The starting design was a 124-residue nanobody directed at a UBN2 domain-containing protein from pigeon pea, Cajanus cajan.

The target sequence, which may be one domain of the full protein: MWDTLKVTHEDTNDVKRSRRNTLTHEYELFRMNQNESIENMQKRFTHIINNLSSLGKVFPNEDLINKFLRCLSRE

The starting nanobody: QVQLQESGGGLVQPGGSLRLSCAASGRTSSSLVMGWFRQAPGKGREFVASILTGLDLTDYTDSVKGRFTISRDNAKNTMYLQMNNLKPEDTATYYCARHRPRGTITRPESYDHWGQGTQVTVSS

Backbone model:
């Protein structure tokens, strides 16, 4: 939980870049899990988006809405 | 099936404000995205604003950014459009609509349920 707090200045830049890259891949691969409620799916999506925003990566709201809608399962 | 009814339109002077309401009724209305469109005489329906419920993600056409605010009260199953600093160019019939899960949120073809519309007229 505290992985963003425990680095030196140089380590902070590497950790931020690695964390941002990991979250970007999670965003790209984001999908509704089997038997997942839409509420839980929204919570997971918000977590990724908020953390990317704190690391300097933001998306237009239209893109976020369309991304979320594309990631819904058929049901 | 969802039924949608707009209210709150009227005549207002430039610079004035109106608040539109869109009440949803009928069967389970667990729509994820709701939107507002407007249609001026002789034009097609133009995207105004949308909201993704639960995430409170909102999107607006550029001409209304900073002046209009979309919101939703899930307990009342009602969506709102607060329109401030109204201009003559905002004159139109305003429609609320429910988005299907496919298609872009700015295209009217991506919406499967529409209200009957409420007239907004901005005139000095």
């Amino acid at each position: 939980m505290w992985d963003t707090l425990k680095v030196t200045h140089e380590d902070t830049n590497d950790v931020k870049r690695s964390r941002r890259n990991t979250l970007t891949h999670e965003y790209e691969l984001f999908r509704m899990n089997q038997n997942e409620s839409i509420e839980n799916m929204q919570k997971r999506f918000t977590h990724i988006i908020n953390n990317l925003s704190s690391l300097g990566k933001v998306f237009p709201n239209e893109d976020l809405i369309n991304k979320f809608l594309r990631c819904l399962s058929r049901e | 099936q969802v039924q949608l009814q707009e209210s709150g339109g009227g005549l207002v002077q430039p610079g004035g404000s109106l608040r539109l309401s869109c009440a949803a009724s009928g069967r389970t209305s667990s729509s994820l995205v709701m939107g507002w469109f407007r249609q001026a005489p002789g034009k097609g329906r133009e995207f105004v604003a949308s909201i993704l419920t639960g995430l409170d993600l909102t999107d607006y056409t550029d001409s209304v950014k900073g002046r209009f605010t979309i919101s939703r009260d899930n307990a009342k199953n009602t969506m709102y459009l607060q329109m401030n600093n109204l201009k003559p160019e905002d004159t139109a019939t305003y429609y609320c609509a429910r988005h299907r899960p496919r298609g872009t949120i700015t295209r009217p073809e991506s919406y499967d349920h529409w209200g009957q519309g409420t007239q907004v007229t901005v005139s000095s």

All structures and binding effects here were computed, not measured. Residues are numbered sequentially along each chain, without an antibody numbering scheme.

The nanobody sat against a mostly helical surface, with its second binding loop, CDR2, supplying much of the contact. From that loop, Leu52 rested on the target's Ile65 and Phe68, Leu55 on Gln42 and Phe45, and Leu57 on Leu64 and Ile65. The backbones of Thr53 and Thr58 hydrogen-bonded to the target's Gln42 and Asn61, respectively, while Asp59 lay against the target's Glu62, bringing two negative charges together. In CDR1, Leu32 met the target's Ile38 and Leu72, and Val33 met Leu69. From CDR3, Ile105 leaned on the target's Glu62 and Ile65.

Each variant was made from the best design so far, called the parent sequence, and compared with it.

When the binder took on P101N, the result was a large improvement in predicted binding. Pro101 in CDR3 had only grazed the target's Leu69 and Leu72. Asparagine settled against both, and the binder's Leu32 gained contact with the target's Phe68. A polar residue is an unusual partner for two leucines, so the benefit may have come from fit and from releasing proline's constraint on the backbone. This variant became the parent sequence.

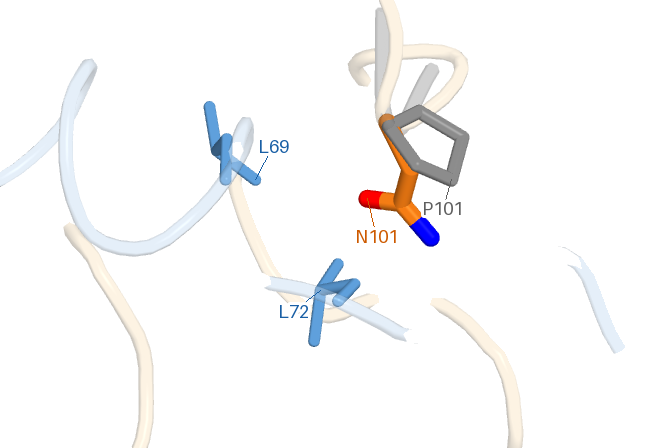
P101N beside the target's Leu69 and Leu72, with the old side chain in gray, the new one in orange and target residues in blue. Each close-up shows one of several predicted models, with close polar atoms joined by dashes; the text goes by what most predictions agree on, which may be fewer bonds.

With T53I + N101G made, the binder was predicted to bind the target worse. Position 53 kept its backbone hydrogen bond to the target's Gln42, but Gly101 lost Leu72 and only brushed Leu69. Removing the side chain at 101 seemed the likelier cause, although the two replacements were not separated here.

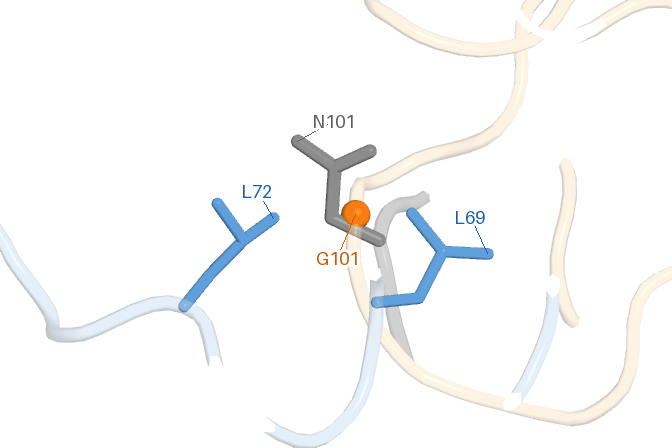
N101G with the target's Leu69 and Leu72.

All told, the T104D variant bound the target about as well as its parent in the prediction. Thr104 in CDR3 had rested against the target's Asn66, whereas aspartate gave up that contact and sat near the negatively charged Glu62. The exchange looked unfavorable on paper but had little apparent cost. The parent sequence kept its threonine.

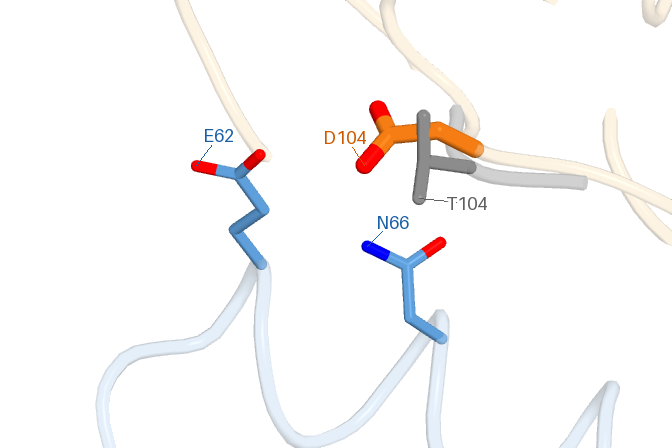
T104D with the target's Glu62 and Asn66.

As a variant of the parent sequence, T106R was a stronger predicted binder. Thr106 in CDR3 had scarcely reached the target's Glu62. The longer, positively charged arginine lay against that glutamate and formed a salt bridge with it, which plausibly accounted for the gain. T106R was carried forward alongside P101N.

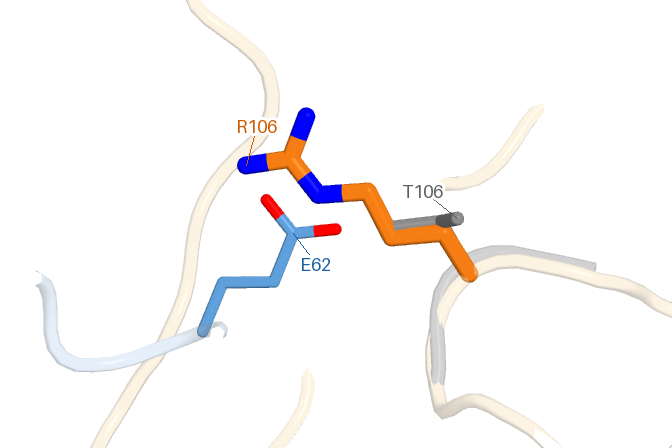
T106R with the target's Glu62.

Giving the binder L52D + R102N resulted in a large loss of predicted binding. The nanobody adopted a different pose, in which Asp52 formed salt bridges with the target's Arg17 and Arg20 instead of covering Ile65 and Phe68. Position 102, formerly an arginine near the target's like-charged Arg74, now just skimmed Asn21. Putting a charge into a hydrophobic contact probably unseated the original pose, though either replacement could have contributed.

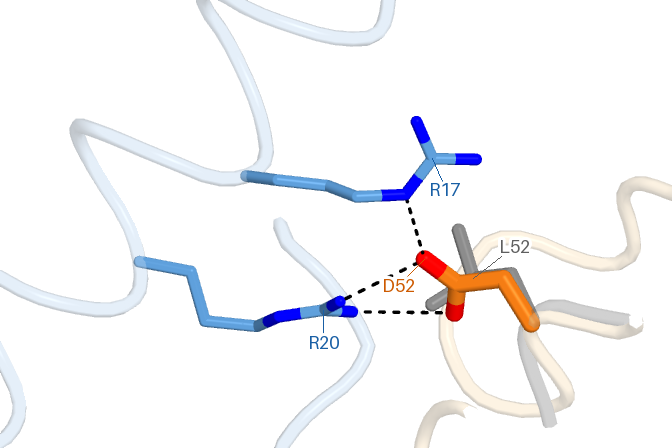
L52D with the target's Arg17 and Arg20, the old binder laid onto the new pose.

Once L52F + G54V was made, the binder was expected to bind worse. Phe52 kept leucine's target partners, Ile65 and Phe68, while Val54 met Ile38 and Gln42 and made a backbone hydrogen bond to the latter. The binder's Leu57 also reached Asn61. However, its Thr53 lost the bond to Gln42 and its Leu32 lost Phe68, suggesting that the added bulk in CDR2 displaced useful interactions.

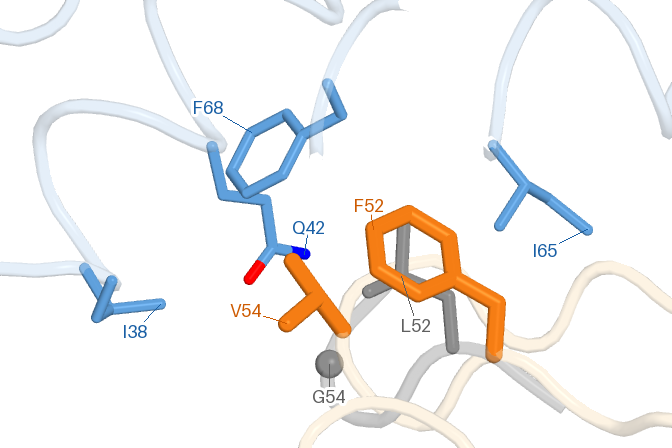
L52F + G54V with the target's Ile38, Gln42, Ile65 and Phe68.

Overall, the T53I + L57I variant was computed to bind more strongly. Ile53 preserved the backbone bond to the target's Gln42, and Ile57 added Asn61 to its contacts with Leu64 and Ile65. Elsewhere, the binder's His99 gained the target's Leu69, Ile105 gained Asn66, and Leu32 traded Phe68 for Ile38. These modest changes in CDR2 may have helped the other loops settle, but neither replacement could be credited alone. Both joined the parent sequence.

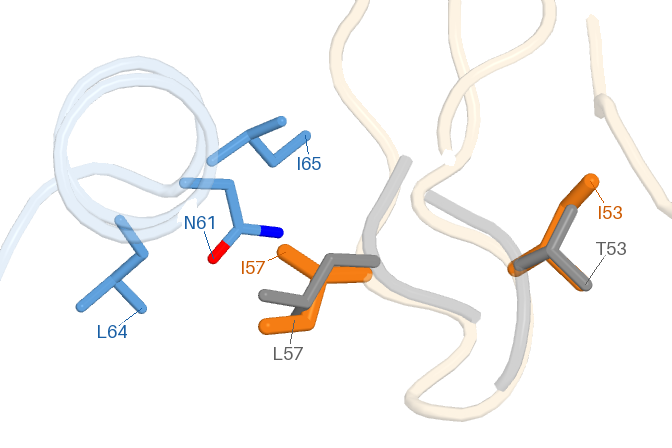
T53I + L57I with the target's Asn61, Leu64 and Ile65.

When the binder took on N101L, there was essentially no change in predicted binding. Leucine lay against the target's Leu72, as asparagine did in this parent, and the binder's Leu32 regained Phe68. Since the two side chains are similar in size, filling the space seemed to matter more at 101 than polarity. Asn101 stayed.

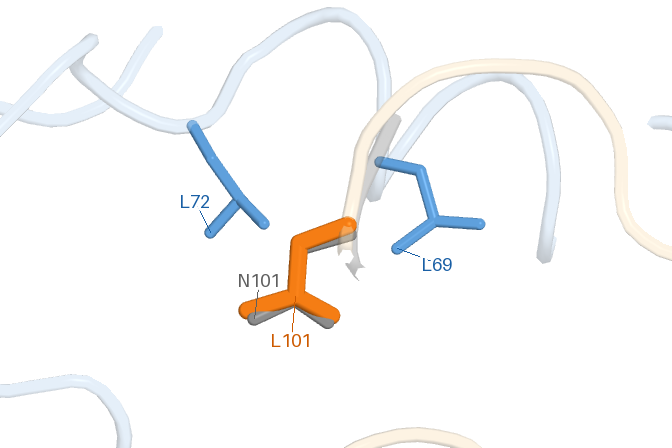
N101L with the target's Leu69 and Leu72.

With I105W made, the binder was predicted to bind far worse. Tryptophan still touched the target's Glu62, Ile65 and Asn66, but the backbone hydrogen bond to Asn66 disappeared. Its CDR3 neighbors His99, Asn101 and Thr104 also lost their respective target partners, Leu69, Leu72 and Asn66. The large ring probably pushed the loop out of place, and new contacts from the binder's Leu32 and Leu55 did not compensate.

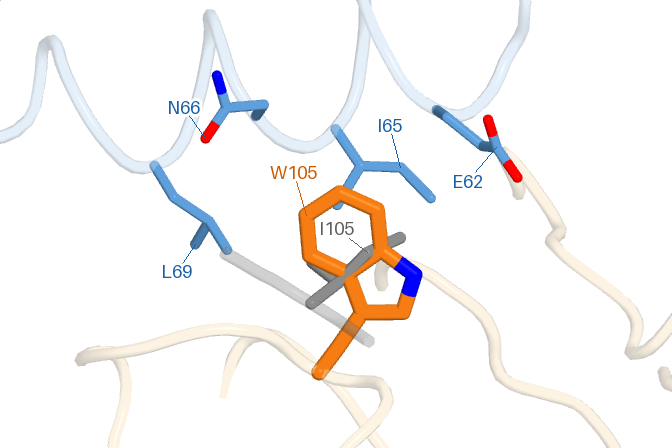
I105W with the target's Glu62, Ile65, Asn66 and Leu69.

All told, the L52I variant bound far more weakly in the prediction. Isoleucine met the same target residues, Ile65 and Phe68, and the only contact lost was between the binder's Ile105 and the target's Glu62. The contacts did not explain so large a drop. Isoleucine branches closer to the backbone than leucine, and that shape may have suited this spot poorly.

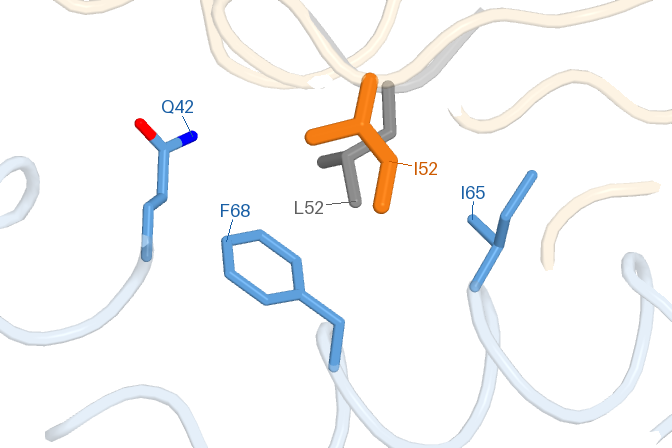
L52I with the target's Gln42, Ile65 and Phe68.

As a variant of the parent sequence, L55Y + R106G was a much weaker predicted binder. Tyr55 kept the target's Gln42 and extended to Lys43 and Thr46. Gly106, however, had no lasting contact with the target, and the binder's Ile105 no longer nestled against Asn66. Given the earlier gain from T106R, losing the Glu62 salt bridge was a likely cause, though tyrosine may have added its own cost.

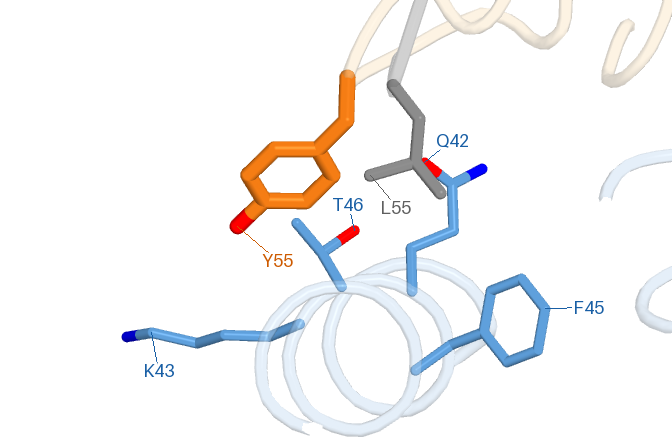
L55Y with the target's Gln42, Lys43, Phe45 and Thr46.

Giving the binder S50L + G103Y produced a large loss of modelled binding. Neither larger side chain found much to hold: Leu50, like serine, only grazed the target's Ile65, and position 103 exchanged a faint touch on Leu69 for one on Asn66. The binder's Leu32 and Leu55 gained contacts while His99, Asn101 and Thr104 lost theirs. This echoed I105W and suggested another displacement of CDR3.

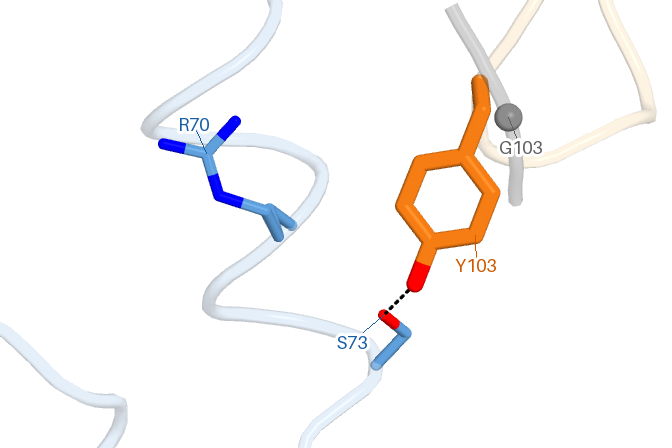
G103Y with the target's Arg70 and Ser73.

Once G54Y was made, the binder was expected to bind worse. Tyrosine pressed against the target's Gln42, which glycine had hardly reached, but the binder's neighboring Ile53 lost its backbone hydrogen bond to that residue. The same bond had vanished in the variant containing G54V, so glycine may have allowed the loop shape that the bond required.

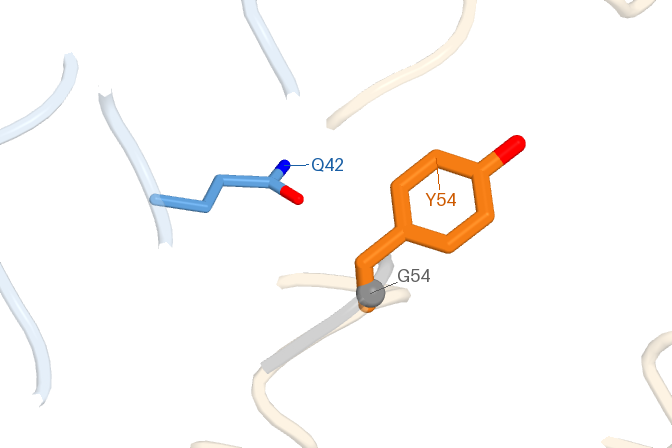
G54Y with the target's Gln42.

On balance, the L52I + I53V variant was computed to bind more weakly. Ile52 stayed on the target's Ile65 and Phe68, Val53 kept the backbone bond to Gln42, and the binder's Leu32 shifted from Ile38 to Phe68. The loss was smaller than with L52I alone, hinting that a smaller neighbor partly accommodated isoleucine at 52.

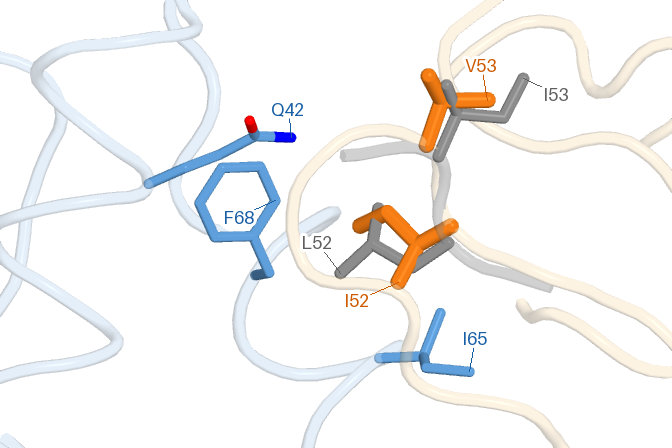
L52I + I53V with the target's Gln42, Ile65 and Phe68.

As a variant of the parent sequence, L32I was predicted to be about equally effective. Isoleucine at this CDR1 position retained the target's Ile38 and Leu72 and added Phe68. The swap that had been so costly at 52 was thus tolerated here, although the extra contact brought no clear benefit. Leu32 was retained.

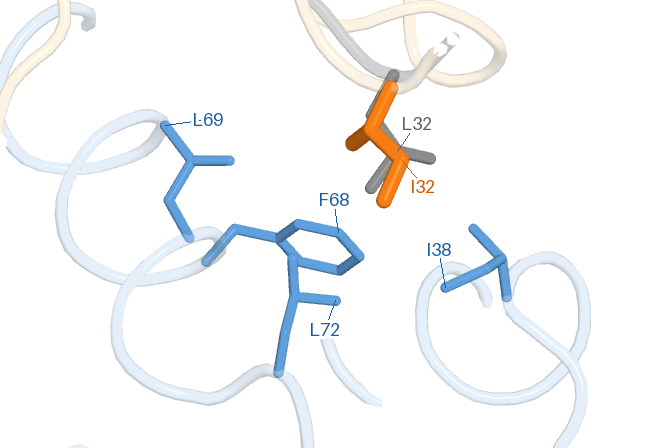
L32I with the target's Ile38, Phe68, Leu69 and Leu72.

When the binder took on G103D, the result was a loss of predicted binding. Where glycine had only brushed the target's Leu69, aspartate met Asn66 and formed a salt bridge with Arg70. The binder's Leu32 picked up Leu69, but His99, Asn101 and Thr104 again lost their target contacts. The new charge pair apparently could not repay the disturbance to CDR3.

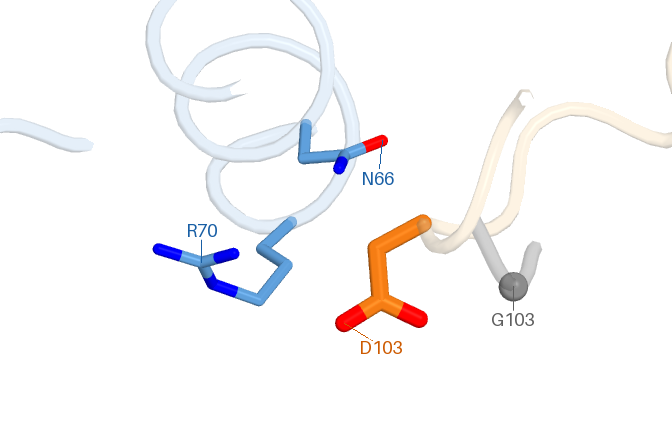
G103D with the target's Asn66 and Arg70.

With D59H made, the binder was expected to bind about equally well. Histidine stayed against the target's Glu62 and replaced the like-charge pairing with a hydrogen bond. That this tidier chemistry made little difference suggested that the original repulsion had been mild. The parent sequence kept Asp59.

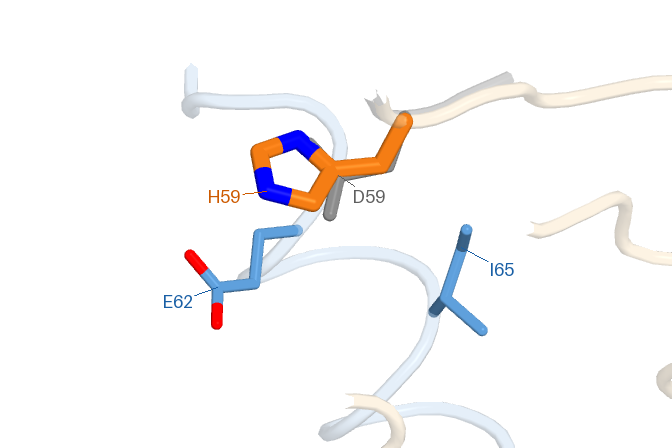
D59H with the target's Glu62 and Ile65.

All told, the L52T variant bound more weakly in the prediction. The smaller, more polar threonine held the target's Ile65 but lost Phe68. The binder's Leu55 picked up Phe45 and Phe68, while Asn101 slipped off Leu72 and Ile105 sat less closely against Asn66. Threonine probably covered this hydrophobic patch less well than leucine.

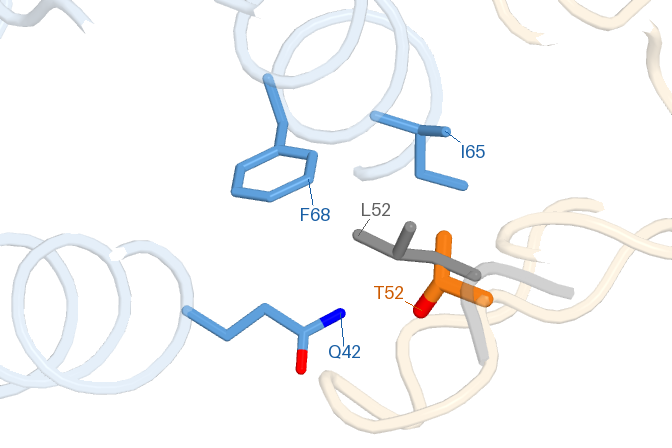
L52T with the target's Gln42, Ile65 and Phe68.

As a variant of the parent sequence, L55I + D59E was a roughly equal predicted binder. Ile55 still lay on the target's Gln42, and Glu59 kept a negative charge next to Glu62. Both replacements preserved the local chemistry, and looser contact between the binder's Ile105 and the target's Asn66 had no evident cost. Neither was carried forward.

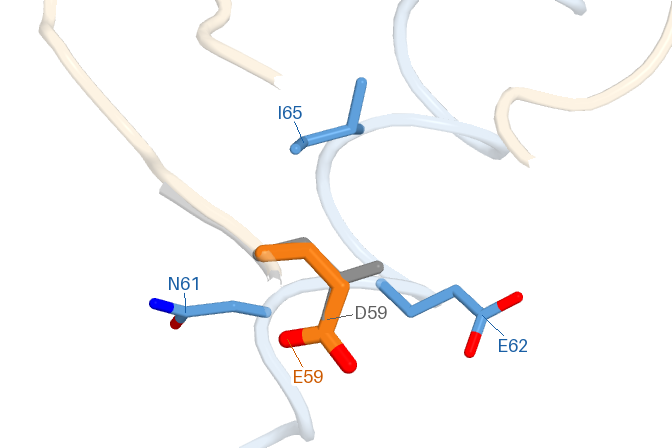
D59E with the target's Asn61, Glu62 and Ile65.

The best design overall was therefore T53I + L57I + P101N + T106R. It was predicted to bind far better than the starting nanobody, and its interface was modelled with confidence.

Its sequence: QVQLQESGGGLVQPGGSLRLSCAASGRTSSSLVMGWFRQAPGKGREFVASILIGLDITDYTDSVKGRFTISRDNAKNTMYLQMNNLKPEDTATYYCARHRNRGTIRRPESYDHWGQGTQVTVSS

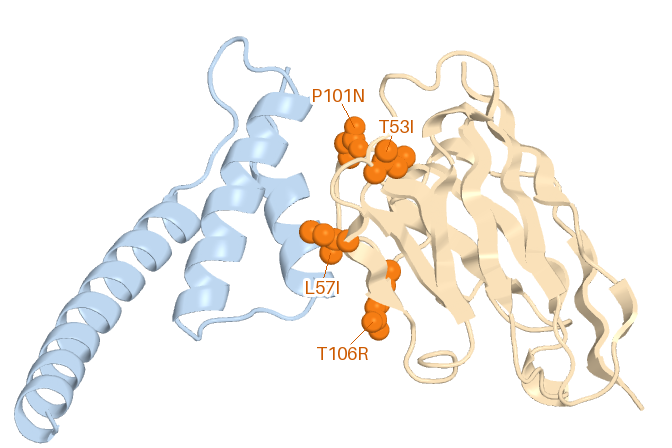
The final complex, with the target in pale blue, the binder in pale orange and the side chains that differ from the start as orange spheres.

For this target, the predictions favored a binder that covered the hydrophobic surface of Ile38, Leu64, Ile65, Phe68, Leu69 and Leu72 with aliphatic side chains, supplied here by Leu32, Val33, Leu52 and Ile57. Binder position 52 wanted leucine in particular, since every variant that changed it fared worse, whereas 32 also accepted isoleucine. Ile53 and Ile57 were favored as a pair. In CDR3, the predictions preferred a medium-sized asparagine or leucine at 101, isoleucine over tryptophan at 105, and a positively charged arginine at 106 to pair with the target's Glu62. Binder positions 59 and 104 tolerated the replacements tried.

The predictions also favored keeping the backbone hydrogen bonds from binder positions 53, 58 and 105 to the target's Gln42, Asn61 and Asn66, along with the glycines at 54 and 103. The changes to avoid were those that added bulk or charge at the expense of these bonds or of CDR3's existing contacts, even when the new side chain made attractive contacts of its own.